How do you grip a helical surface where the few hydrophobic side chains lie among acids and lysines? A binder has to cover the nonpolar parts while offering partners to the charged groups it takes out of water. That is the problem for this antibody Fv against Cx9C motif-containing protein 4 from Mesangiospermae. Every structure and outcome here comes from computation, and no affinity was measured.

Target sequence: MAQASKEPCKKEACDIQACLSKNNFIPQKCLKVIELLDSCCAKCDYNSTHCASLSGLLKQKPKR

Starting Fv: VH: EVQLVQSGAEVKKPGSSVKVSCKASGYTFTNHGISWVRQAPGQGLEWMGEIDPEDGDTYYAQKFQGRVTITADESTSTAYMELSSLRSEDTAVYYCARLFGTFIPVPDYWGQGTLVTVSS VL: NFMLTQPHSVSESPGKTVTISCTRSSGDIELGYVQWYQQRPGSAPTTVIYRYDERLSGVPDRFSGSIDSSSNSASLTISGLKTEDEADYYCQSYDIDNGVLVFGGGTKLTVL

Modelled complex:
Amino acid sequence: MAQASKEPCKKEACDIQACLSKNNFIPQKCLKVIELLDSCCAKCDYNSTHCASLSGLLKQKPKR
Amino acid sequence: EVQLVQSGAEVKKPGSSVKVSCKASGYTFTNHGISWVRQAPGQGLEWMGEIDPEDGDTYYAQKFQGRVTITADESTSTAYMELSSLRSEDTAVYYCARLFGTFIPVPDYWGQGTLVTVSS
Amino acid sequence: NFMLTQPHSVSESPGKTVTISCTRSSGDIELGYVQWYQQRPGSAPTTVIYRYDERLSGVPDRFSGSIDSSSNSASLTISGLKTEDEADYYCQSYDIDNGVLVFGGGTKLTVL
């Protein structure tokens, strides 16, 4: 049997996927859930497979 | 435990440059940004800039744009801040701080500070 | 950019409670988090509160943070004051629109 993942931040990652799917994959409409995943990952020193896509999402940070 | 250890105090002449180091330990260096903050004698905290060590992206306060350069060396887990064209008003204690989070960066652990004195 | 305004000084007796305010001049205090730093004379700042109300590891629970959206402000509350709490306290927030850290001017806490 495959071992279920208990790595941190799974819910936060799923919430981002739900938000992106709902919003035509426009990350600017999902900034709050992106921040929540970032906060979760920072607490575990980004040591979760659920944090792997975060760098691409974080490049959507406002530059002004 | 997270530690940031900075290089020692420096005495500099006006017009010269200073490069302060900040060696990080106790966490994965590339996963957290490093911010630089200075404090002139008797004054408050003044943000200078920061770096994301993963990709080398830097952000500078407008006041220091053109005079400050922040770099990071992943192989030694060390960040650097170089301030050029020094003037007496640049006399201050210079701190590095680790950033919690990337999207909204938050200083959480601080180095011990490096006194830079600029005098003729 | 916005400013963070703190009282210049506050004082209170040992064992009592003090609150230090941090008012944001424009934009919303609910954006960008608020941190609180303690700095004893001759020492580096240390983080006591981050992300509005979370204590950094090792910080006593008599330190607490809060925000009040109606006054657009954050507060650091220190209960059971000890003479060792005498220090300068700085609030700090992040300007999301400009990508810069903003510090308050600092508050000198005297414990009499």
């Amino acid at each position: 049997m495959a071992q279920a993942s208990k790595e941190p931040c799974k819910k936060e990652a799923c919430d981002i996927q739900a938000c992106l799917s709902k919003n035509n994959f426009i990350p600017q409409k999902c900034l709050k859930v992106i921040e929540l995943l970032d906060s979760c990952c920072a607490k575990c020193d980004y040591n979760s497979t659920h944090c792997a896509s975060l760098s691409g999402l974080l490049k959507q940070k406002p530059k002004r | 435990e997270v530690q940031l250890v900075q290089s020692g105090a420096e005495v500099k002449k006006p017009g010269s440059s200073v490069k302060v180091s900040c060696k990080a330990s106790g966490y994965t260096f590339t996963n957290h940004g490093i911010s630089w903050v200075r404090q002139a004698p008797g004054q408050g905290l003044e943000w200078m800039g920061e770096i994301d060590p993963e990709d080398g992206d830097t952000y500078y306060a407008q006041k220091f744009q053109g005079r400050v350069t922040i770099t990071a060396d992943e192989s030694t887990s060390t960040a650097y801040m170089e301030l050029s064209s020094l003037r007496s008003e640049d006399t201050a204690v210079y701190y590095c701080a680790r950033l919690f989070g990337t999207f909204i960066p938050v200083p959480d652990y601080w180095g011990q500070g490096t006194l830079v004195t600029v005098s003729s | 950019n916005f400013m963070l305004t703190q009282p210049h000084s506050v004082s209170e007796s040992p064992g009592k409670t003090v609150t230090i305010s941090c008012t944001r001049s424009s934009g919303d205090i609910e954006l960008g988090y608020v941190q609180w730093y303690q700095q004893r004379p001759g020492s580096a700042p240390t983080t006591v509160i981050y992300r509005y109300d979370e204590r950094l590891s090792g910080v006593p629970d008599r330190f607490s943070g809060s925000i009040d959206s109606s006054s657009n402000s954050a507060s650091l509350t220190i209960s059971g004051l000890k003479t060792e709490d005498e220090a300068d306290y700085y609030c700090q927030s992040y300007d999301i629109d400009n990508g810069v850290l903003v510090f308050g001017g600092g508050t000198k806490l005297t414990v009499l």

Binder residues carry H: or L: for the heavy or light chain, and target residues have no prefix. Numbering runs sequentially along each chain, not by an antibody scheme.

In the starting model, CDR-H3 lies along the target helix from Leu31 to Lys43, while CDR-H1 meets the following loop at Asp45 and Tyr46. The light chain reaches Glu35, Ser39 and Lys43, and CDR-H2 forms a salt bridge with Lys59. Each round modifies the current lead, initially this Fv, and is judged against it.

Round 1 tries H:F103Y in CDR-H3, where the phenylalanine rests against Leu31, Glu35 and Asp38 and its backbone hydrogen-bonds to Asp38. The variant underperforms in silico and is dropped. It cannot be placed reliably on the target, so a penalty for burying the added hydroxyl is only a guess.

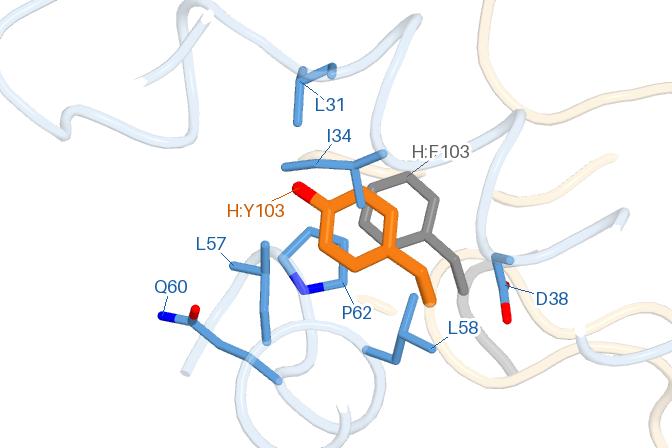
H:F103Y near Leu31, Ile34, Asp38 and Leu58, with the old side chain gray, the new one orange and target residues blue. The close-ups each come from a single predicted structure, whose polar contacts are dashed; the text counts only contacts that most of the models share.

Round 2 makes H:N31H in CDR-H1. The asparagine hydrogen-bonds to the Asp45 backbone and leans on Tyr46. Predicted binding is stronger, and this becomes the current lead. Histidine keeps both interactions, and its ring may offer Tyr46 a broader surface while remaining polar. Elsewhere, H:Phe103 gains a backbone-to-backbone hydrogen bond with Leu58, and L:Glu54 loses its salt bridge to Lys43.

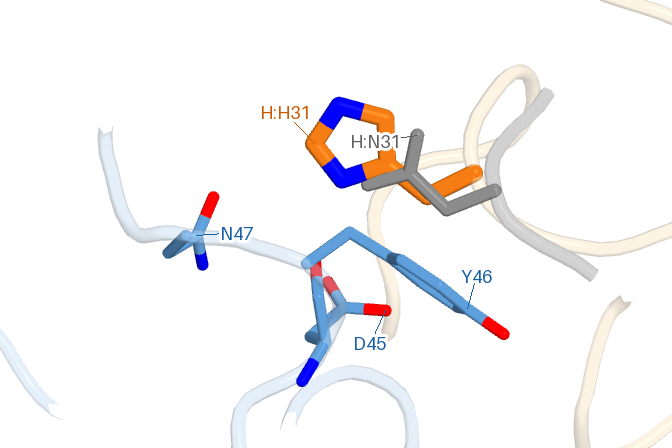
H:N31H beside Asp45, Tyr46 and Asn47.

Round 3 combines H:Y59L/L:E54A. H:Tyr59 in CDR-H2 lies against Lys61, while L:Glu54 in CDR-L2 now has no stable partner. The pair is predicted to weaken binding and is discarded. Neither new side chain holds a target contact. The Lys61 packing disappears, but the cost cannot be assigned to either substitution.

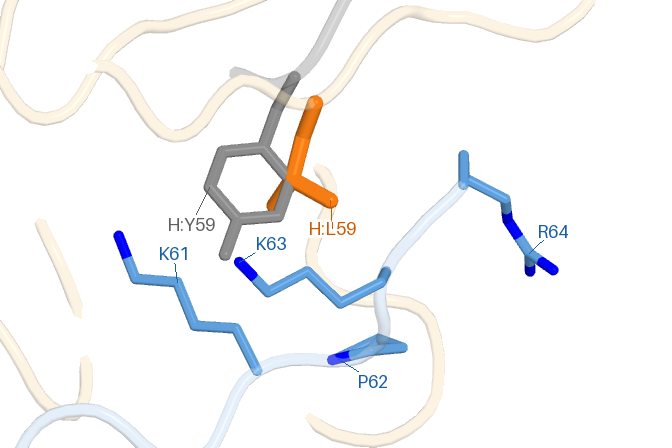
H:Y59L with the target segment from Lys61 to Arg64.

Round 4 tests H:H32Y/L:Y94A. H:His32 hydrogen-bonds to Asp45 and contacts Tyr46, whereas L:Tyr94 in CDR-L3 only grazes Lys61. Together they are predicted to be deleterious, so the lead stands. H:Tyr32 reproduces the histidine's contacts, but the Fv shifts, giving H:Phe100 more packing while CDR-H2 loses salt bridges to Lys59 and Lys61. That trade may be the problem, and either substitution could cause it.

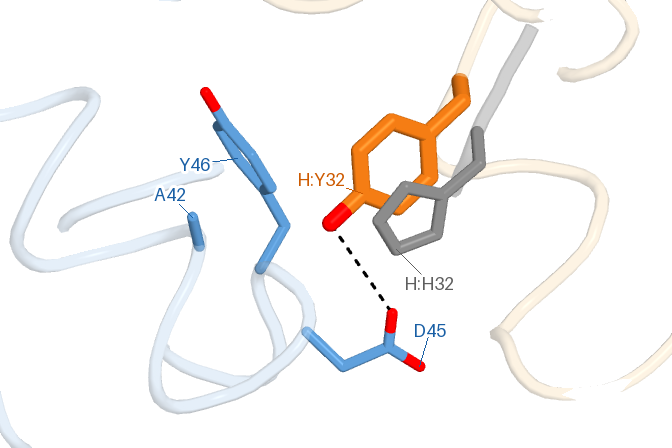
H:H32Y next to Ala42, Asp45 and Tyr46.

Round 5 introduces H:F103N. In the current lead, this ring covers Leu31, Ile34, Glu35 and Asp38. Predicted binding is weaker, and phenylalanine stays. Asparagine keeps the backbone bond to Asp38 and adds a hydrogen bond to Glu35, but gives up Leu31 and Ile34, while neighboring H:Thr102 loses its packing against Leu58 and Lys59. New polar contacts apparently do not repay the lost nonpolar cover.

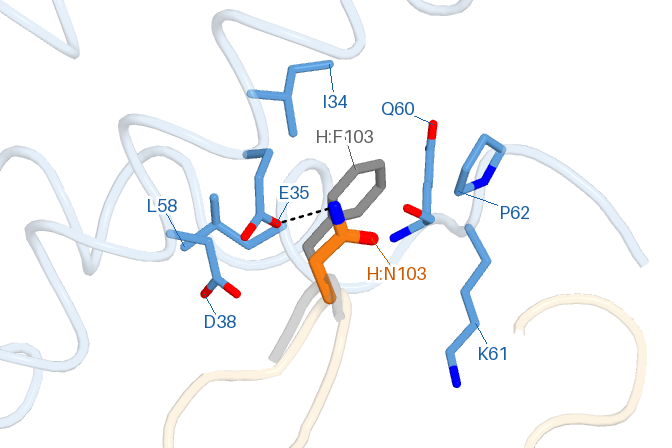
H:F103N among Ile34, Glu35, Asp38 and Leu58.

Round 6 pairs H:H31Q/H:Y59G, replacing the histidine at Asp45 and Tyr46 along with the tyrosine at Lys61. The combination underperforms in silico and is set aside. No dependable binding geometry emerges. Glutamine is more flexible than histidine and glycine loosens a backbone, but their effects cannot be separated here.

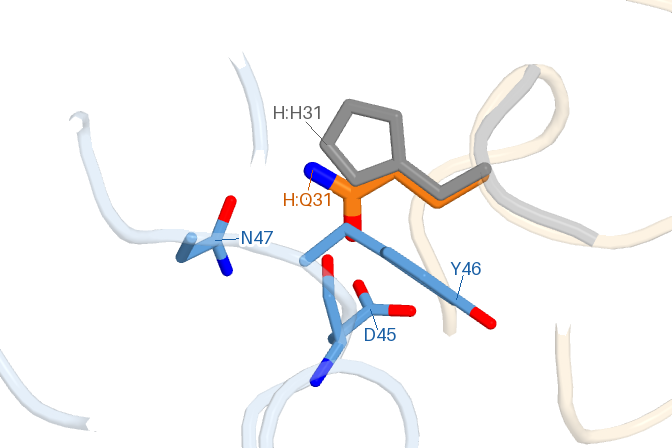
H:H31Q laid onto the earlier design's pose, near Asp45, Tyr46 and Asn47.

Round 7 makes H:Y27N at a CDR-H1 position that just brushes Asp45. The substitution is predicted to weaken binding and is not kept. Asparagine makes equally little contact, yet farther away CDR-H3 loses interactions with Leu58 and H:Tyr59 leaves Lys61, despite gains at Ser39 and Lys43. Local contacts do not explain this result, although the tyrosine may support the shape of its own loop.

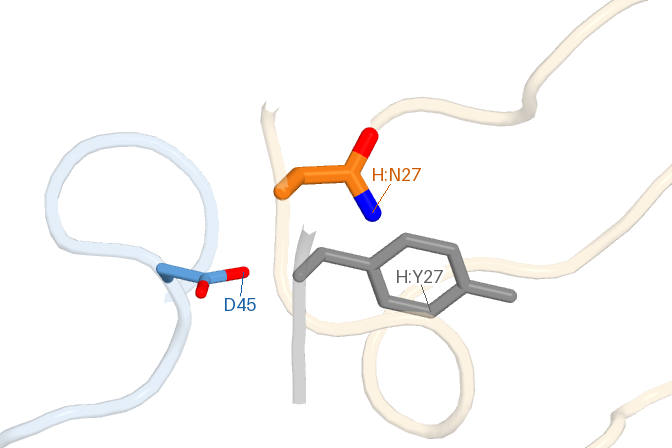
H:Y27N shown with Asp45.

Round 8 tries H:H31F, exchanging the ring that hydrogen-bonds to the Asp45 backbone and touches Tyr46. Predicted binding is much weaker, so histidine remains. The modelled complex is too uncertain for reading contacts. Still, asparagine and histidine can both form a side-chain hydrogen bond and phenylalanine cannot, suggesting that aromatic surface alone is insufficient here.

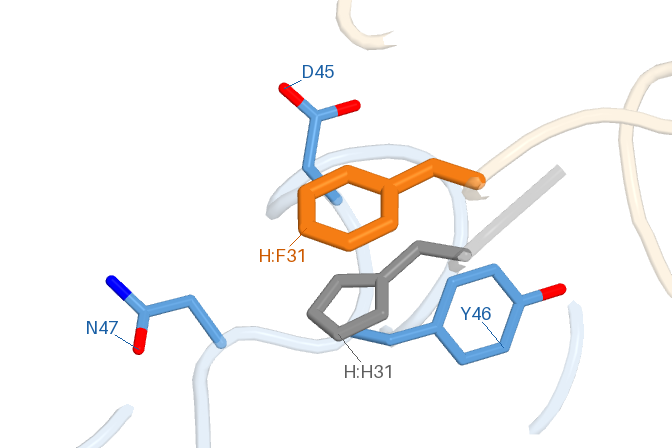
H:H31F at the target loop containing Asp45, Tyr46 and Asn47.

Round 9 tests H:F103M, again replacing the ring over Leu31, Ile34, Glu35 and Asp38. It outperforms the current lead in silico and is carried forward with H:N31H. Methionine contacts Ile34 and Glu35 and preserves the backbone bond to Asp38. H:His32 now reaches Ala42, H:Phe100 reaches Ser39, and L:Glu54 regains Lys43, although H:Asp52 loses Lys59. A flexible nonpolar chain plausibly covers this patch while letting its neighbors settle against the helix.

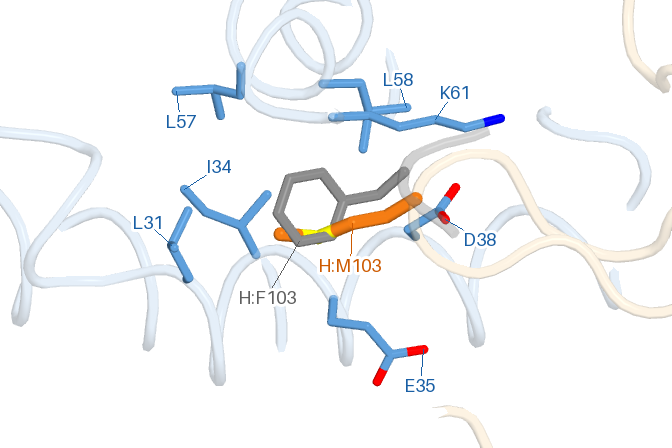
H:F103M with Leu31, Ile34, Glu35, Asp38 and Leu58.

Round 10 introduces H:Y59D, where the tyrosine now only skims Arg64. The change is predicted to be neutral, and the lead is unchanged. Aspartate also stays at the fringe of Arg64 and forms no salt bridge. Placing opposite charges near each other does not guarantee that they pair.

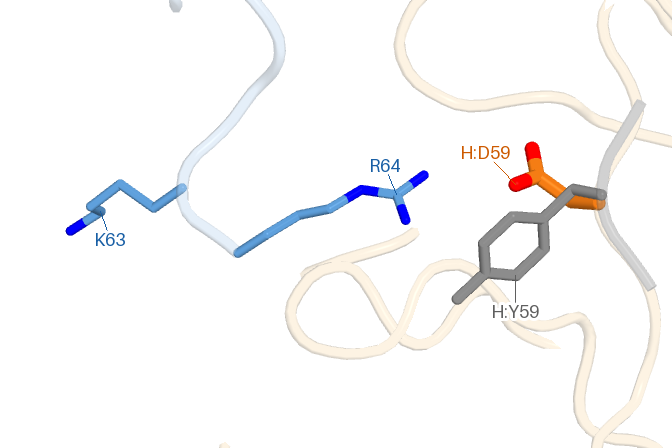
H:Y59D near Lys63 and Arg64.

Round 11 makes L:Y33N in CDR-L1, whose tyrosine both hydrogen-bonds to Glu35 and lies against it. This is predicted to be strongly deleterious and is rejected. The variant has no trustworthy placement. Asparagine can form hydrogen bonds, but probably lacks the reach and surface that tyrosine brings to Glu35.

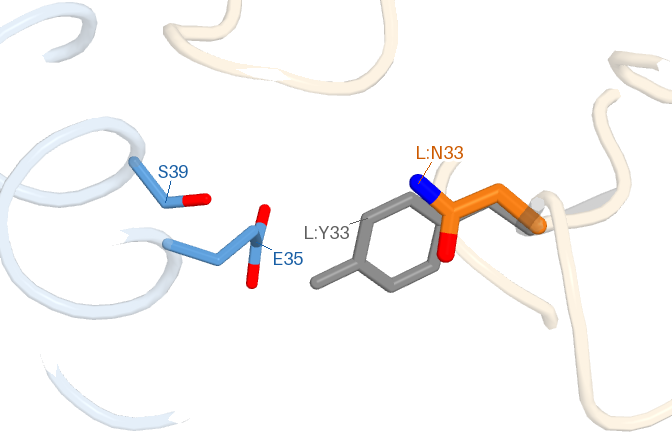
L:Y33N superimposed on the earlier design's pose, with Glu35 and Ser39.

Round 12 combines H:E50R/H:D55N in CDR-H2. H:Glu50 forms a salt bridge with Lys61, while H:Asp55 has no persistent contact at this stage. The variant underperforms by a wide margin in silico, and both acids stay. Neither replacement engages the target. Reversing a charge beside the basic tail is a likely cause, though removing the second acid may also contribute.

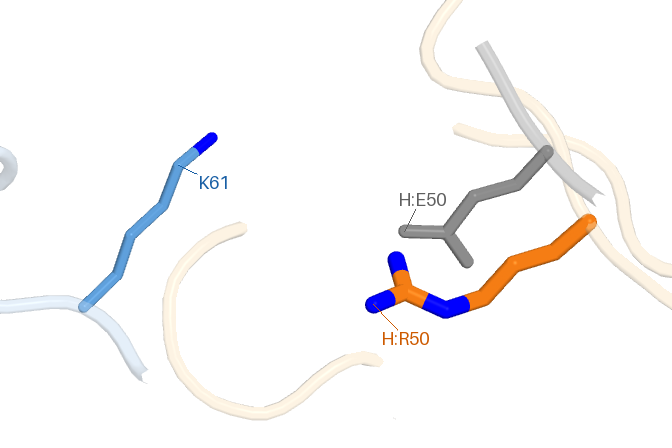
H:E50R shown with Lys61.

Round 13 tests H:H32F/H:T102R. H:His32 touches Ala42 and Tyr46 and hydrogen-bonds to Asp45. H:Thr102 contacts Leu58 and hydrogen-bonds to Tyr46 and, through its backbone, to Asp38. The pair is predicted to strengthen binding, and both join the current lead.

H:Phe32 sits against Ala42, Asp45 and Tyr46, while H:Arg102 keeps the backbone bond and lies along Tyr46 and Leu58. H:His31 adds a hydrogen bond to Asp45, H:Met103 reaches Leu58, and H:Glu50 switches from Lys61 to Arg64. Better packing may outweigh the side-chain hydrogen bonds surrendered, but neither substitution can be credited alone.

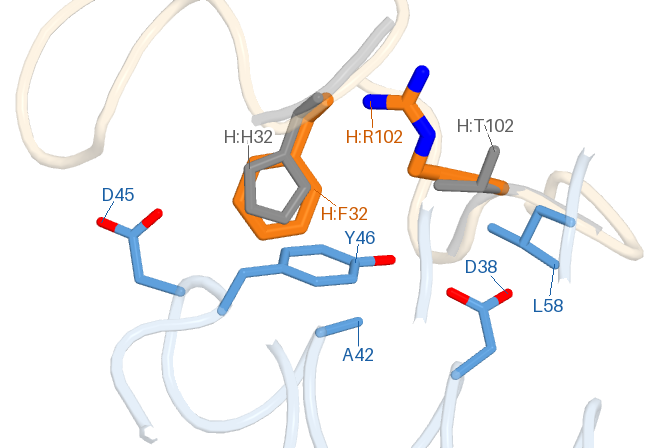
H:H32F/H:T102R around Asp38, Ala42, Asp45, Tyr46 and Leu58.

Round 14 pairs H:T28I/L:V100L. H:Thr28 hydrogen-bonds to Asp45 through both backbone and side chain, and L:Val100 makes no lasting target contact. Predicted binding is essentially unchanged, and neither is adopted. Isoleucine retains the backbone bond and replaces the hydroxyl's interaction with packing, perhaps an even exchange. L:Leu100 remains unengaged, and L:Tyr94 loses contacts with Arg64.

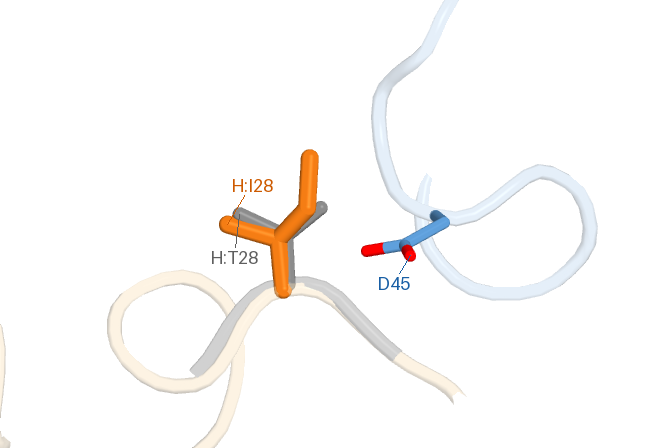
H:T28I beside Asp45.

Round 15 tries L:G99D in CDR-L3, where the glycine backbone hydrogen-bonds to Arg64. It performs on a par with the current lead in silico, so glycine stays. Aspartate hardly meets Arg64, which also loses its interactions with H:Glu50 and L:Tyr94. This suggests that the network around the target's terminal residue contributes little.

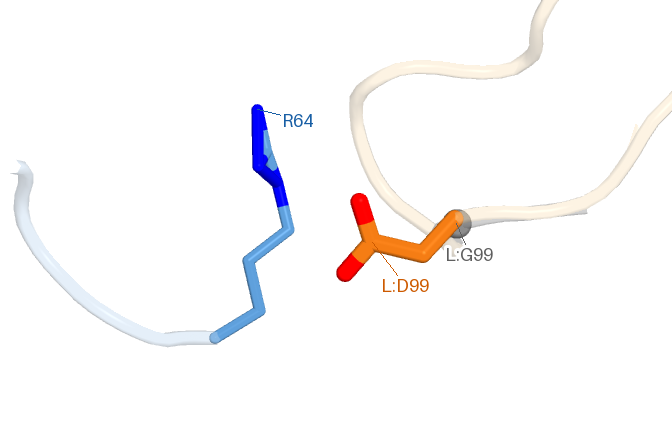
L:G99D next to Arg64.

Round 16 introduces H:G101N in CDR-H3, where glycine sits in light contact with Asp38, Ala42 and Tyr46. The substitution is predicted to weaken binding greatly and is discarded. Asparagine presses against Asp38 and hydrogen-bonds to Ser39, while H:Phe100 loses its packing on Ser39 and L:Tyr94 its packing on Arg64. Despite the new contacts, a side chain may crowd this close approach or strain a turn suited to glycine.

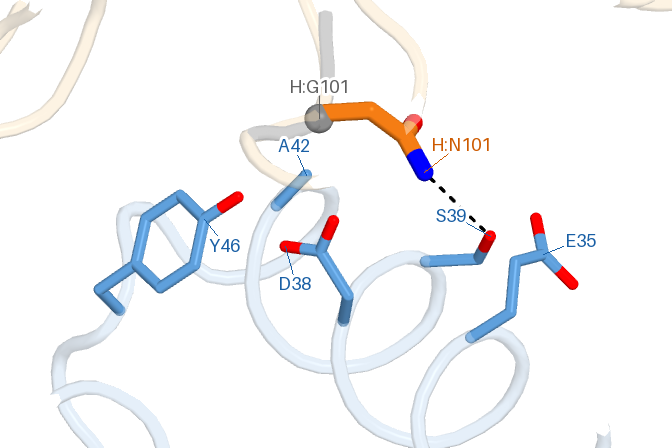
H:G101N facing Asp38, Ser39, Ala42 and Tyr46.

Round 17 makes H:Y59A, trimming a ring that now rests on Arg64. The effect is predicted to be neutral, and the lead is retained. Alanine holds no target contact, H:Asp57 loses its salt bridge to Lys63, and L:Tyr94 releases Arg64. As with aspartate at this position, the result suggests that contact with the tip of the tail is dispensable.

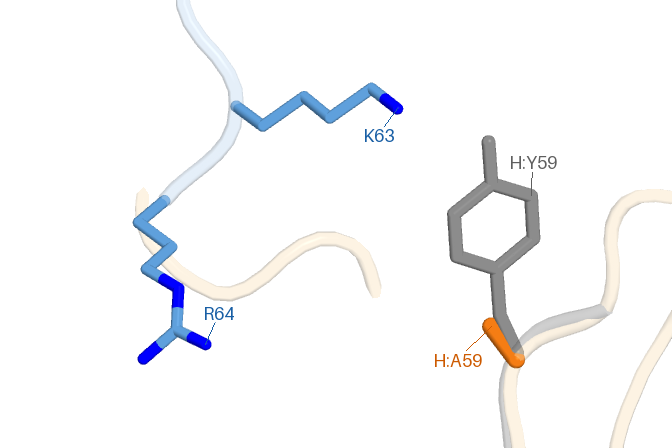
H:Y59A with Lys63 and Arg64.

The best design overall is the round 13 lead, carrying H:N31H/H:H32F/H:T102R/H:F103M. It far outperforms the starting Fv in silico, and its interface is modelled with confidence.

Final Fv: VH: EVQLVQSGAEVKKPGSSVKVSCKASGYTFTHFGISWVRQAPGQGLEWMGEIDPEDGDTYYAQKFQGRVTITADESTSTAYMELSSLRSEDTAVYYCARLFGRMIPVPDYWGQGTLVTVSS VL: NFMLTQPHSVSESPGKTVTISCTRSSGDIELGYVQWYQQRPGSAPTTVIYRYDERLSGVPDRFSGSIDSSSNSASLTISGLKTEDEADYYCQSYDIDNGVLVFGGGTKLTVL

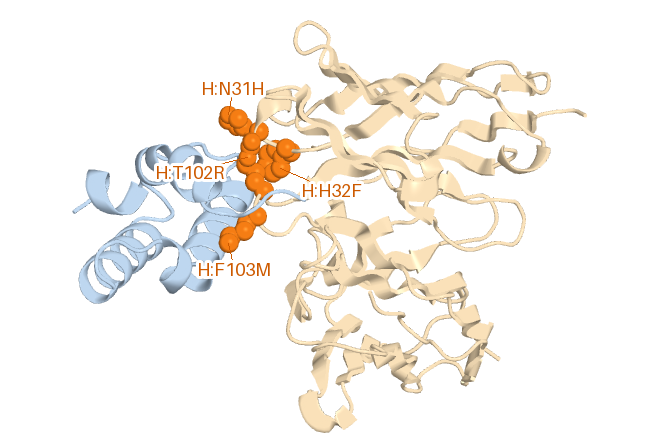
The final complex, with the target pale blue, the binder pale orange and side chains that differ from the start as orange spheres.

For this target, the predictions favor an interface carried by CDR-H3 on the helix and CDR-H1 on Asp45 and Tyr46. In CDR-H3, that means H:Phe100 over Ser39, Ala42 and Lys43, glycine at H:101, and backbone hydrogen bonds from H:102 and H:103 to Asp38. H:103 prefers a nonpolar side chain for Leu31, Ile34 and Leu58, with flexible methionine the best of those tried. In CDR-H1, H:31 prefers a compact hydrogen-bonding residue, particularly histidine. H:Phe32 and H:Arg102 are favored as a pair that packs around Tyr46.

Around that core, the models favor keeping L:Tyr33 against Glu35, tyrosine at H:27, and acidic character in CDR-H2 opposite the basic tail. They argue against polar replacements at H:103, phenylalanine at H:31 and added bulk at H:101. Contacts with Lys63 and Arg64 can be lost with little predicted effect, so they are a poor reason to disturb the fit on the helix.